The binder covers a patch of HslV, a subunit of an ATP-dependent protease, where a helix bearing small hydrophobic side chains and lysines lies beside exposed strands and loops.

Target: MSQNLDLHGTTILSVRRGQNVVMAGDGQVTFGNTVMKANARKVRRLEADVLVGFAGATADAFTLLERFEAKLKAHPGQLAKAAVELAKEWRTDRVLRRLEAMLAVADRQQSLILTGQGDVLEPEYGIIAIGSGGPYALAAARALLEHSELSARAIAEQALVIAADICIYTNQQHSVEELS

Starting binder: GPPTIEELAEKYRDEVREKMKKKGFTEDDFKDLMDNIEDYDAWEFDGILYIYMEKLDKIVVVKLN

The predicted pose of the binder on its target:
Amino acid sequence: MSQNLDLHGTTILSVRRGQNVVMAGDGQVTFGNTVMKANARKVRRLEADVLVGFAGATADAFTLLERFEAKLKAHPGQLAKAAVELAKEWRTDRVLRRLEAMLAVADRQQSLILTGQGDVLEPEYGIIAIGSGGPYALAAARALLEHSELSARAIAEQALVIAADICIYTNQQHSVEELS
Amino acid sequence: GPPTIEELAEKYRDEVREKMKKKGFTEDDFKDLMDNIEDYDAWEFDGILYIYMEKLDKIVVVKLN
Repeated sequence: MSQNLDLHGTTILSVRRGQNVVMAGDGQVTFGNTVMKANARKVRRLEADVLVGFAGATADAFTLLERFEAKLKAHPGQLAKAAVELAKEWRTDRVLRRLEAMLAVADRQQSLILTGQGDVLEPEYGIIAIGSGGPYALAAARALLEHSELSARAIAEQALVIAADICIYTNQQHSVEELS
Repeated sequence: GPPTIEELAEKYRDEVREKMKKKGFTEDDFKDLMDNIEDYDAWEFDGILYIYMEKLDKIVVVKLN
């Protein structure tokens, strides 16, 4: 019932090109059809060179990020192991499993998407695109990746501008984190 | 009852092999997985088989038909 509507109002895009990985997101927080905030920070760079992007309710982000950081500390250098452990906890923990969110994570080796349903998804083309503007950002980023020499950062920023022009739940107040 | 992880891995053996190859695993890694699947962290959810491979810190993901 609420899955697609609850995810609206956030666009997170990650692009991987060569040794560069970028995680970028817009600033808009939307409840139904009302913009509640235009400058929310939905992307972080964690220690150990891990980038994280969050789509969902802002209160849920703090809980998931705290739990994910704990998994990273328990499994140094093993992004996929940390992601697997979080996904298992997310699926079974009474508090976490009620959260309707998606978590994008990336390090120098790989990019993964985690969902509140317990999914651990491997993105195609080295591109993560989630949230209301995700499909628009994905299409733009894929085209730019295939047909330009732009850096991963430039691709992510331009793709989010395009998504913001199409998606009423996406704005141009971008937060960007990068591994190079 | 529902199929076990071992039954799923065997049924989709060719897909597992191909996904592992794409992620840089050797044929020996694949044989070790298939011979010892119960020692691996593997699960199925919503029509997808997931296998965590510690050697390279990768998740093998196979869509079930």

The binder has 65 residues, so higher residue numbers always belong to the target. All structures and outcomes here are computed, and none has been checked by experiment. Each mutant is compared with the template, the best design so far.

## Mutant 1

Binder Phe45, on the first strand, rests against target Arg91 and Gln117. What happens when F45S removes the ring?

Prediction: Predicted affinity increases, and this mutant becomes the template. Ser45 hydrogen-bonds to the Gln117 backbone, while binder Trp43 gains contact with Lys88 and binder Tyr52 leaves Val84. A small hydroxyl probably suits this polar spot better than a ring.

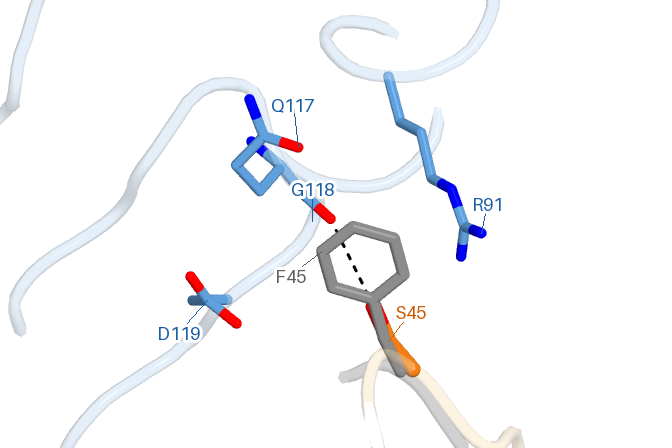
F45S beside target Arg91 and Gln117, with the old side chain gray, the new one orange and target residues blue. In every panel, a dashed line is a polar contact in that particular model; some don't hold up in repeat predictions, and the text doesn't count them.

## Mutant 2

Binder Tyr52 lies against Ala80 and Lys81 of the target helix, while Lys58 grazes Ala80, Gln109 and Gln110. How does Y52N+K58H fare?

Prediction: It is far less likely to bind, by the model, which finds no reliable placement. Asparagine may be too small and polar to cover the helix, though the two replacements cannot be separated.

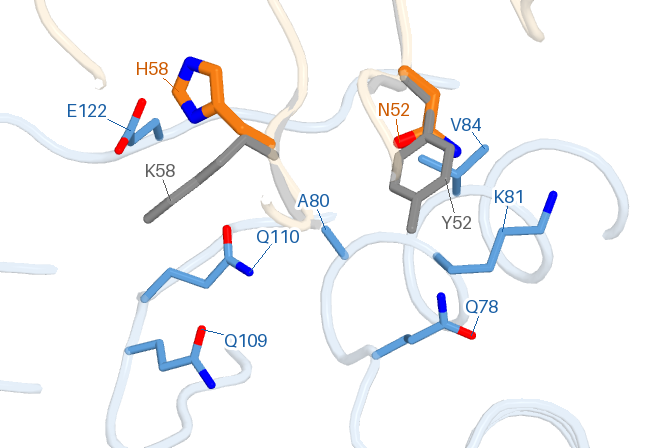
Y52N+K58H laid onto the template's pose, near target Ala80, Lys81 and Gln110.

## Mutant 3

Binder Asp41, in a loop, forms salt bridges with Lys81 and Lys88 despite nearby Glu85. Binder Ile59 touches Ala80, Val84 and Val120. What does D41V+I59L do?

Prediction: Predicted affinity falls. Val41 makes no lasting contact, and Leu59 keeps only Val120. Lost charge pairing and poorer packing could both contribute.

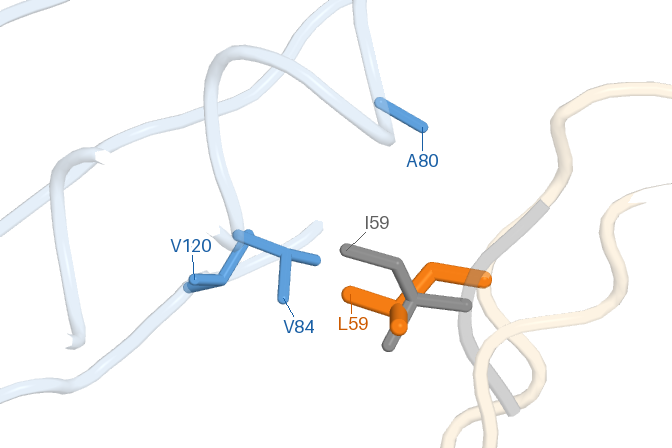
I59L with target Ala80, Val84 and Val120.

## Mutant 4

Y52Q exchanges the binder's ring over Ala80 and Lys81 for an amide. Which way does the prediction move?

Prediction: The mutant comes out far behind, with no dependable binding arrangement. This lone replacement suggests that the helix needs a broad, largely nonpolar partner here.

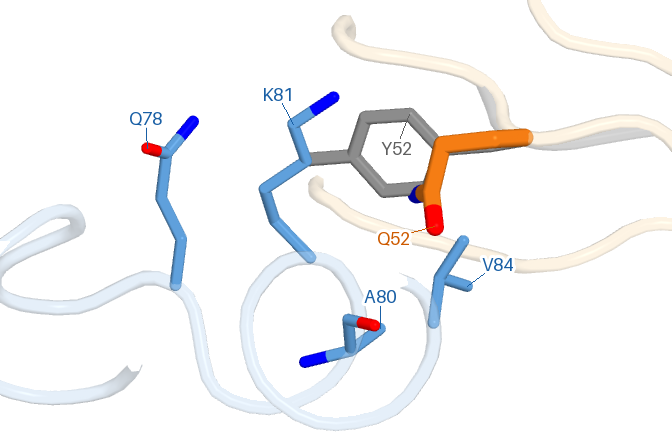
Y52Q laid onto the template's pose, near target Ala80, Lys81 and Val84.

## Mutant 5

Binder Asp46 sits near the like-charged Asp119, while binder Tyr50 hydrogen-bonds to Asp119 and touches Val120. What follows from D46N+Y50S?

Prediction: Predicted affinity is about the same, and the template stays. Asn46 only brushes Gln117 and Asp119, and Ser50 has no stable contact. Relief of repulsion may offset the lost tyrosine, or neither may matter much.

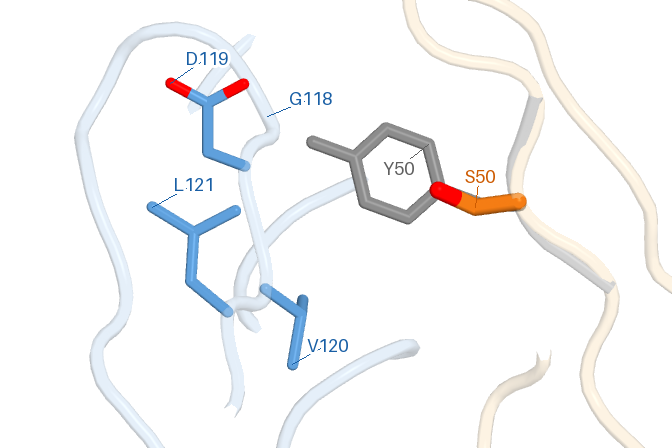
Y50S beside target Asp119 and Val120.

## Mutant 6

Binder Asp57, on the third strand, hydrogen-bonds to Gln110 and the backbone of Leu79, Ala80 and Lys81. Its neighbor Lys58 only skims the target. What about D57E+K58H?

Prediction: The pair is predicted to impair binding severely, and no convincing complex forms. Glutamate keeps the charge, so its extra length may disturb those hydrogen bonds, although His58 could share the blame.

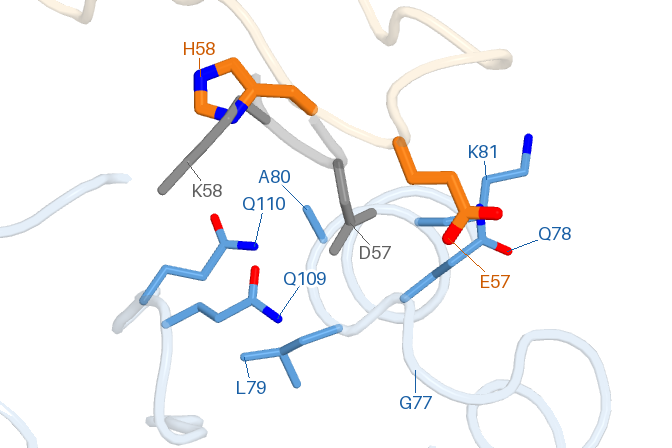
D57E+K58H laid onto the template's pose, near target Leu79, Ala80, Lys81 and Gln110.

## Mutant 7

Binder Tyr52 covers Ala80 and Lys81, and loop residue Glu54 just reaches target Gln78. Where does Y52E+E54S land?

Prediction: Far behind in the prediction, without a trustworthy placement. A charged group replacing the ring is the likelier cause, given Y52Q, but Ser54 is not tested alone.

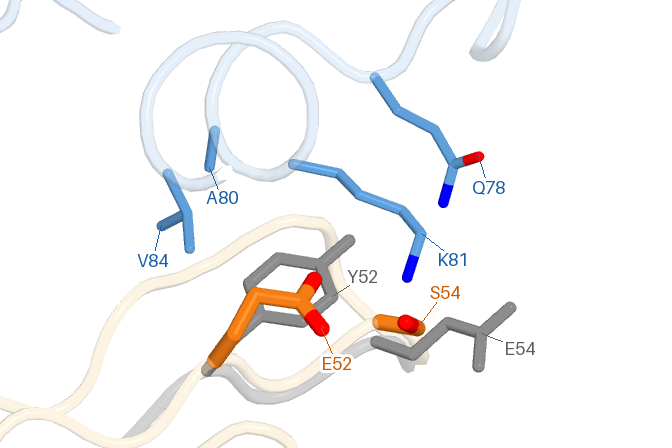
Y52E+E54S with target Gln78, Ala80 and Lys81.

## Mutant 8

Y52L offers Ala80 and Lys81 an aliphatic side chain instead of the binder's tyrosine. What is the effect?

Prediction: Predicted affinity decreases. Leu52 still touches both, while Lys81 switches its salt bridge from binder Asp41 to Glu54. The loss is milder than with the polar replacements, suggesting that hydrophobic bulk does part of tyrosine's job.

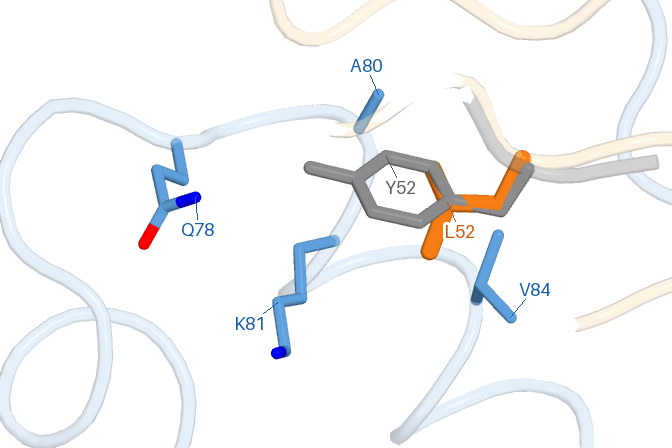
Y52L with target Ala80, Lys81 and Val84.

## Mutant 9

Binder Asp41 pairs with Lys81 and Lys88. What if D41W puts a large aromatic there?

Prediction: Binding becomes much less likely, by the model, and the binder's position is uncertain. Tryptophan cannot form the salt bridges, and its bulk may also crowd the helix.

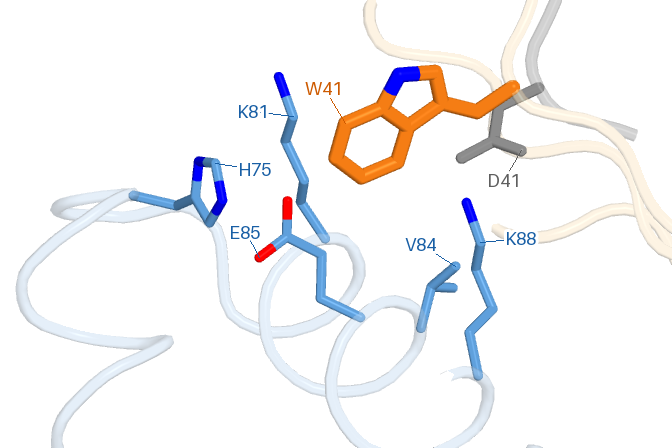
D41W with target Lys81, Glu85 and Lys88.

## Mutant 10

D41E+Y50S lengthens the binder's acid between those lysines and removes the tyrosine touching Asp119 and Val120. How does it compare?

Prediction: It comes out roughly level in the prediction and is not carried forward. Glu41 keeps both salt bridges, while Ser50 holds no contact. Charge appears to matter more than exact length at position 41.

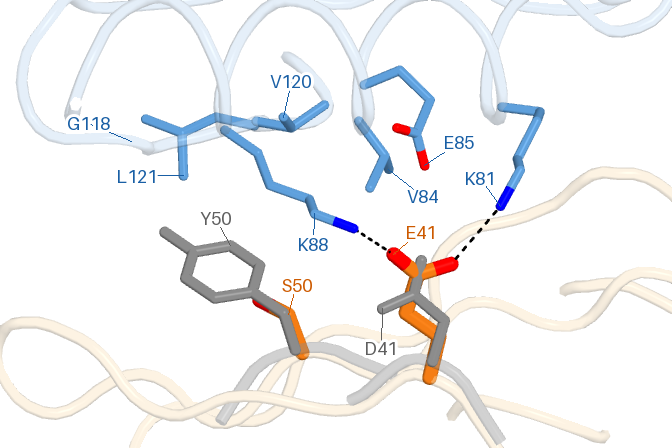
D41E+Y50S with target Lys81, Lys88 and Val120.

## Mutant 11

Binder Asp41 bridges the two lysines, and Glu54 lightly touches target Gln78. What does D41T+E54D bring?

Prediction: Predicted affinity falls. Thr41 merely grazes Lys81 and Val84, and Asp54 makes no persistent contact. The missing salt bridges are the probable cause, in line with the other uncharged residues at position 41.

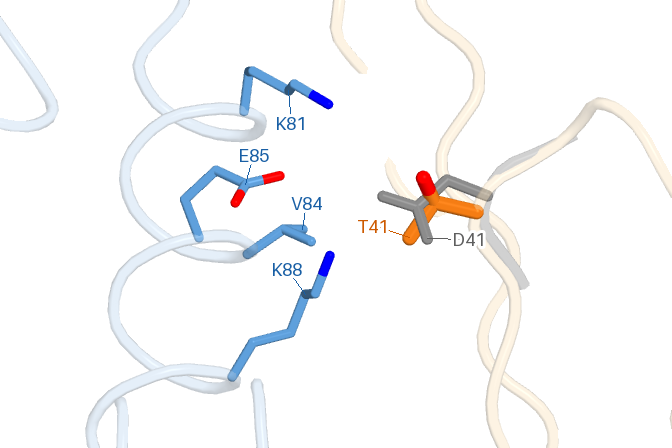
D41T with target Lys81, Val84 and Lys88.

## Mutant 12

Binder Tyr50 meets Asp119 and Val120, while Ile59 sits against Ala80, Val84 and Val120. What happens when Y50S+I59V shrinks both?

Prediction: The mutant comes out ahead in the prediction and becomes the template. Ser50 has no lasting contact and Val59 keeps only Val120. Elsewhere on the binder, Trp43 leaves Lys88 and hydrogen-bonds to the Gly118 backbone, Tyr52 regains Val84, and Val61 meets Leu121. Smaller side chains may let the sheet settle more snugly. Both earlier pairs containing Y50S are neutral, which hints at Val59 without isolating it.

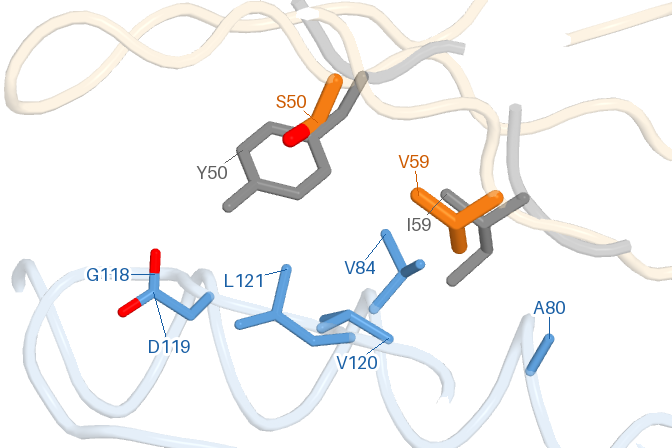
Y50S+I59V with target Ala80, Val84, Asp119 and Val120.

## Mutant 13

Binder Asp57 bonds to Gln110 and the backbone at the start of the target helix. What does D57Q change?

Prediction: Predicted affinity falls steeply. Gln57 loses those hydrogen bonds and only brushes the site. Aspartate probably caps the helix by accepting bonds from its exposed backbone NH groups, a role that seems to need a short side chain.

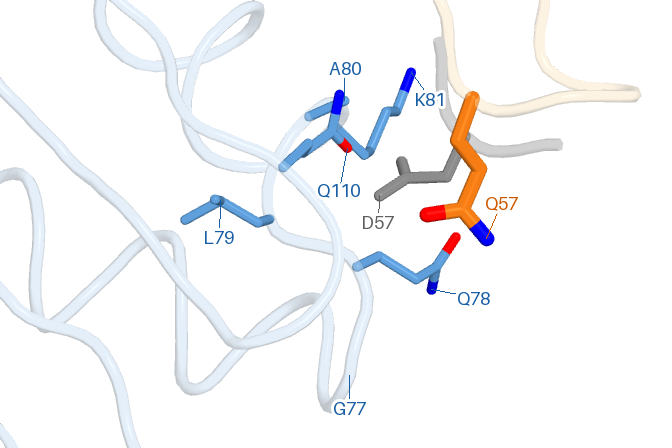
D57Q with target Leu79, Ala80, Lys81 and Gln110.

## Mutant 14

Binder Asp46 now grazes Gln117, and Tyr52 covers Ala80, Lys81 and Val84. How does the conservative pair D46E+Y52F fare?

Prediction: It is predicted to impair binding. Glu46 leans on Gln117 and Phe52 keeps the ring's contacts, but binder Asp41 loses its salt bridge to Lys81. The contacts do not show which replacement is responsible.

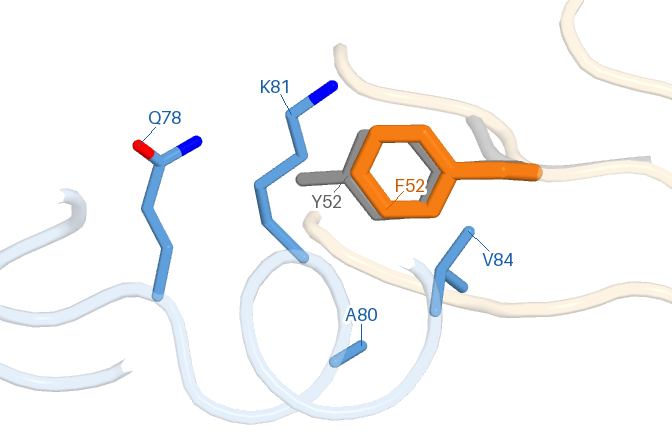
Y52F with target Ala80, Lys81 and Val84.

## Mutant 15

On the binder's third strand, Lys58 skims Ala80, Gln109, Gln110 and Glu122, and Val61 rests on Leu121. What comes of K58R+V61N?

Prediction: Predicted affinity rises, and both replacements enter the template. Arg58 forms a salt bridge with Glu122. Asn61 keeps Leu121 and hydrogen-bonds to the backbone of Val120 and Glu122. Binder Ile48 also reaches Leu121, although Val59 leaves Val120. Either new polar link, or both, may explain the gain.

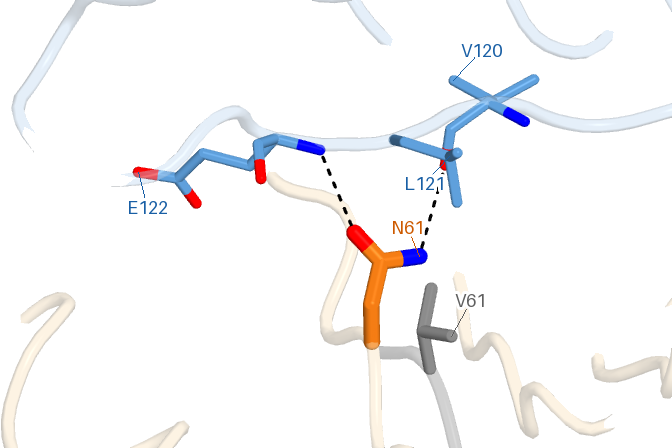
V61N with target Val120, Leu121 and Glu122.

## Mutant 16

Binder Arg58 pairs with Glu122, while Asn61 touches Leu121 and bonds to the backbone on either side. What does R58K+N61Q do?

Prediction: Predicted affinity decreases sharply. Lys58 makes no salt bridge, Gln61 keeps only the Val120 bond, and binder Ile48 loses Leu121. Since earlier templates also carry Lys58, the size of the drop suggests that glutamine fits poorly, though it is not tested alone.

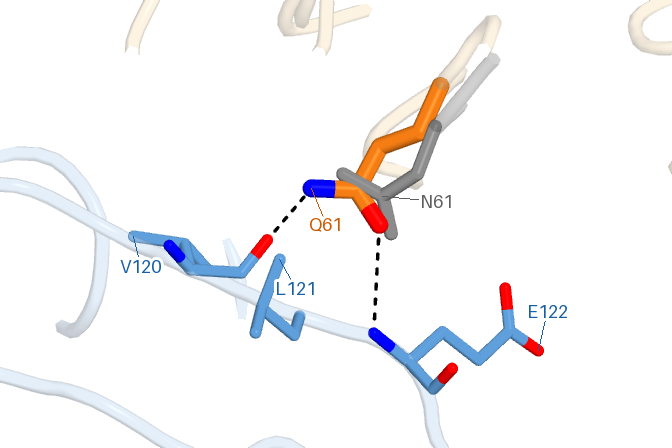
N61Q with target Val120, Leu121 and Glu122.

## What this surface wants

The best design is mutant 15, carrying F45S+Y50S+K58R+I59V+V61N. It comes out far ahead of the start in the prediction, with a confidently modelled interface.

Final binder: GPPTIEELAEKYRDEVREKMKKKGFTEDDFKDLMDNIEDYDAWESDGILSIYMEKLDRVVNVKLN

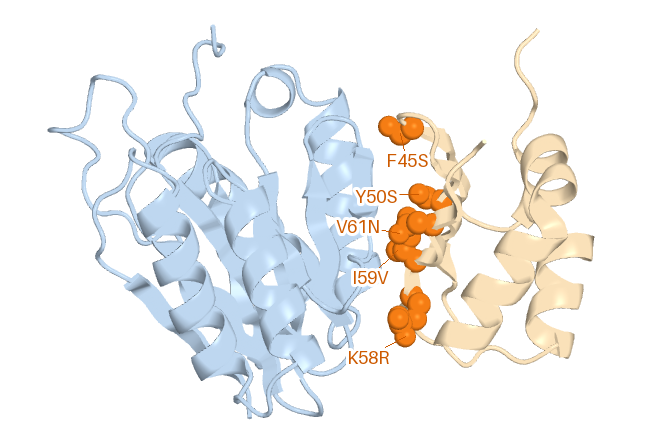
The final complex, with the target pale blue, the binder pale orange and side chains that differ from the start as orange spheres.

At the target helix, the predictions favor aspartate at binder position 57 for the exposed backbone, and tyrosine at 52 over Ala80, Lys81 and Val84. They also favor an acid at 41 facing the lysines, though only its Lys88 bridge persists in the final design. Binder Trp43 on Val84 and Val120, and Lys23 paired with Glu122, also sit in the interface but are never varied.

Along target Gln117 to Glu122, they favor short polar side chains that bond to backbone: binder Ser45, and Asn61 in combination with Arg58. Small residues at 50 and 59 are favored as a pair. The predictions argue against lengthening Asp57, removing the charge at 41, replacing the ring at 52 with an amide or acid, and combining Lys58 with Gln61.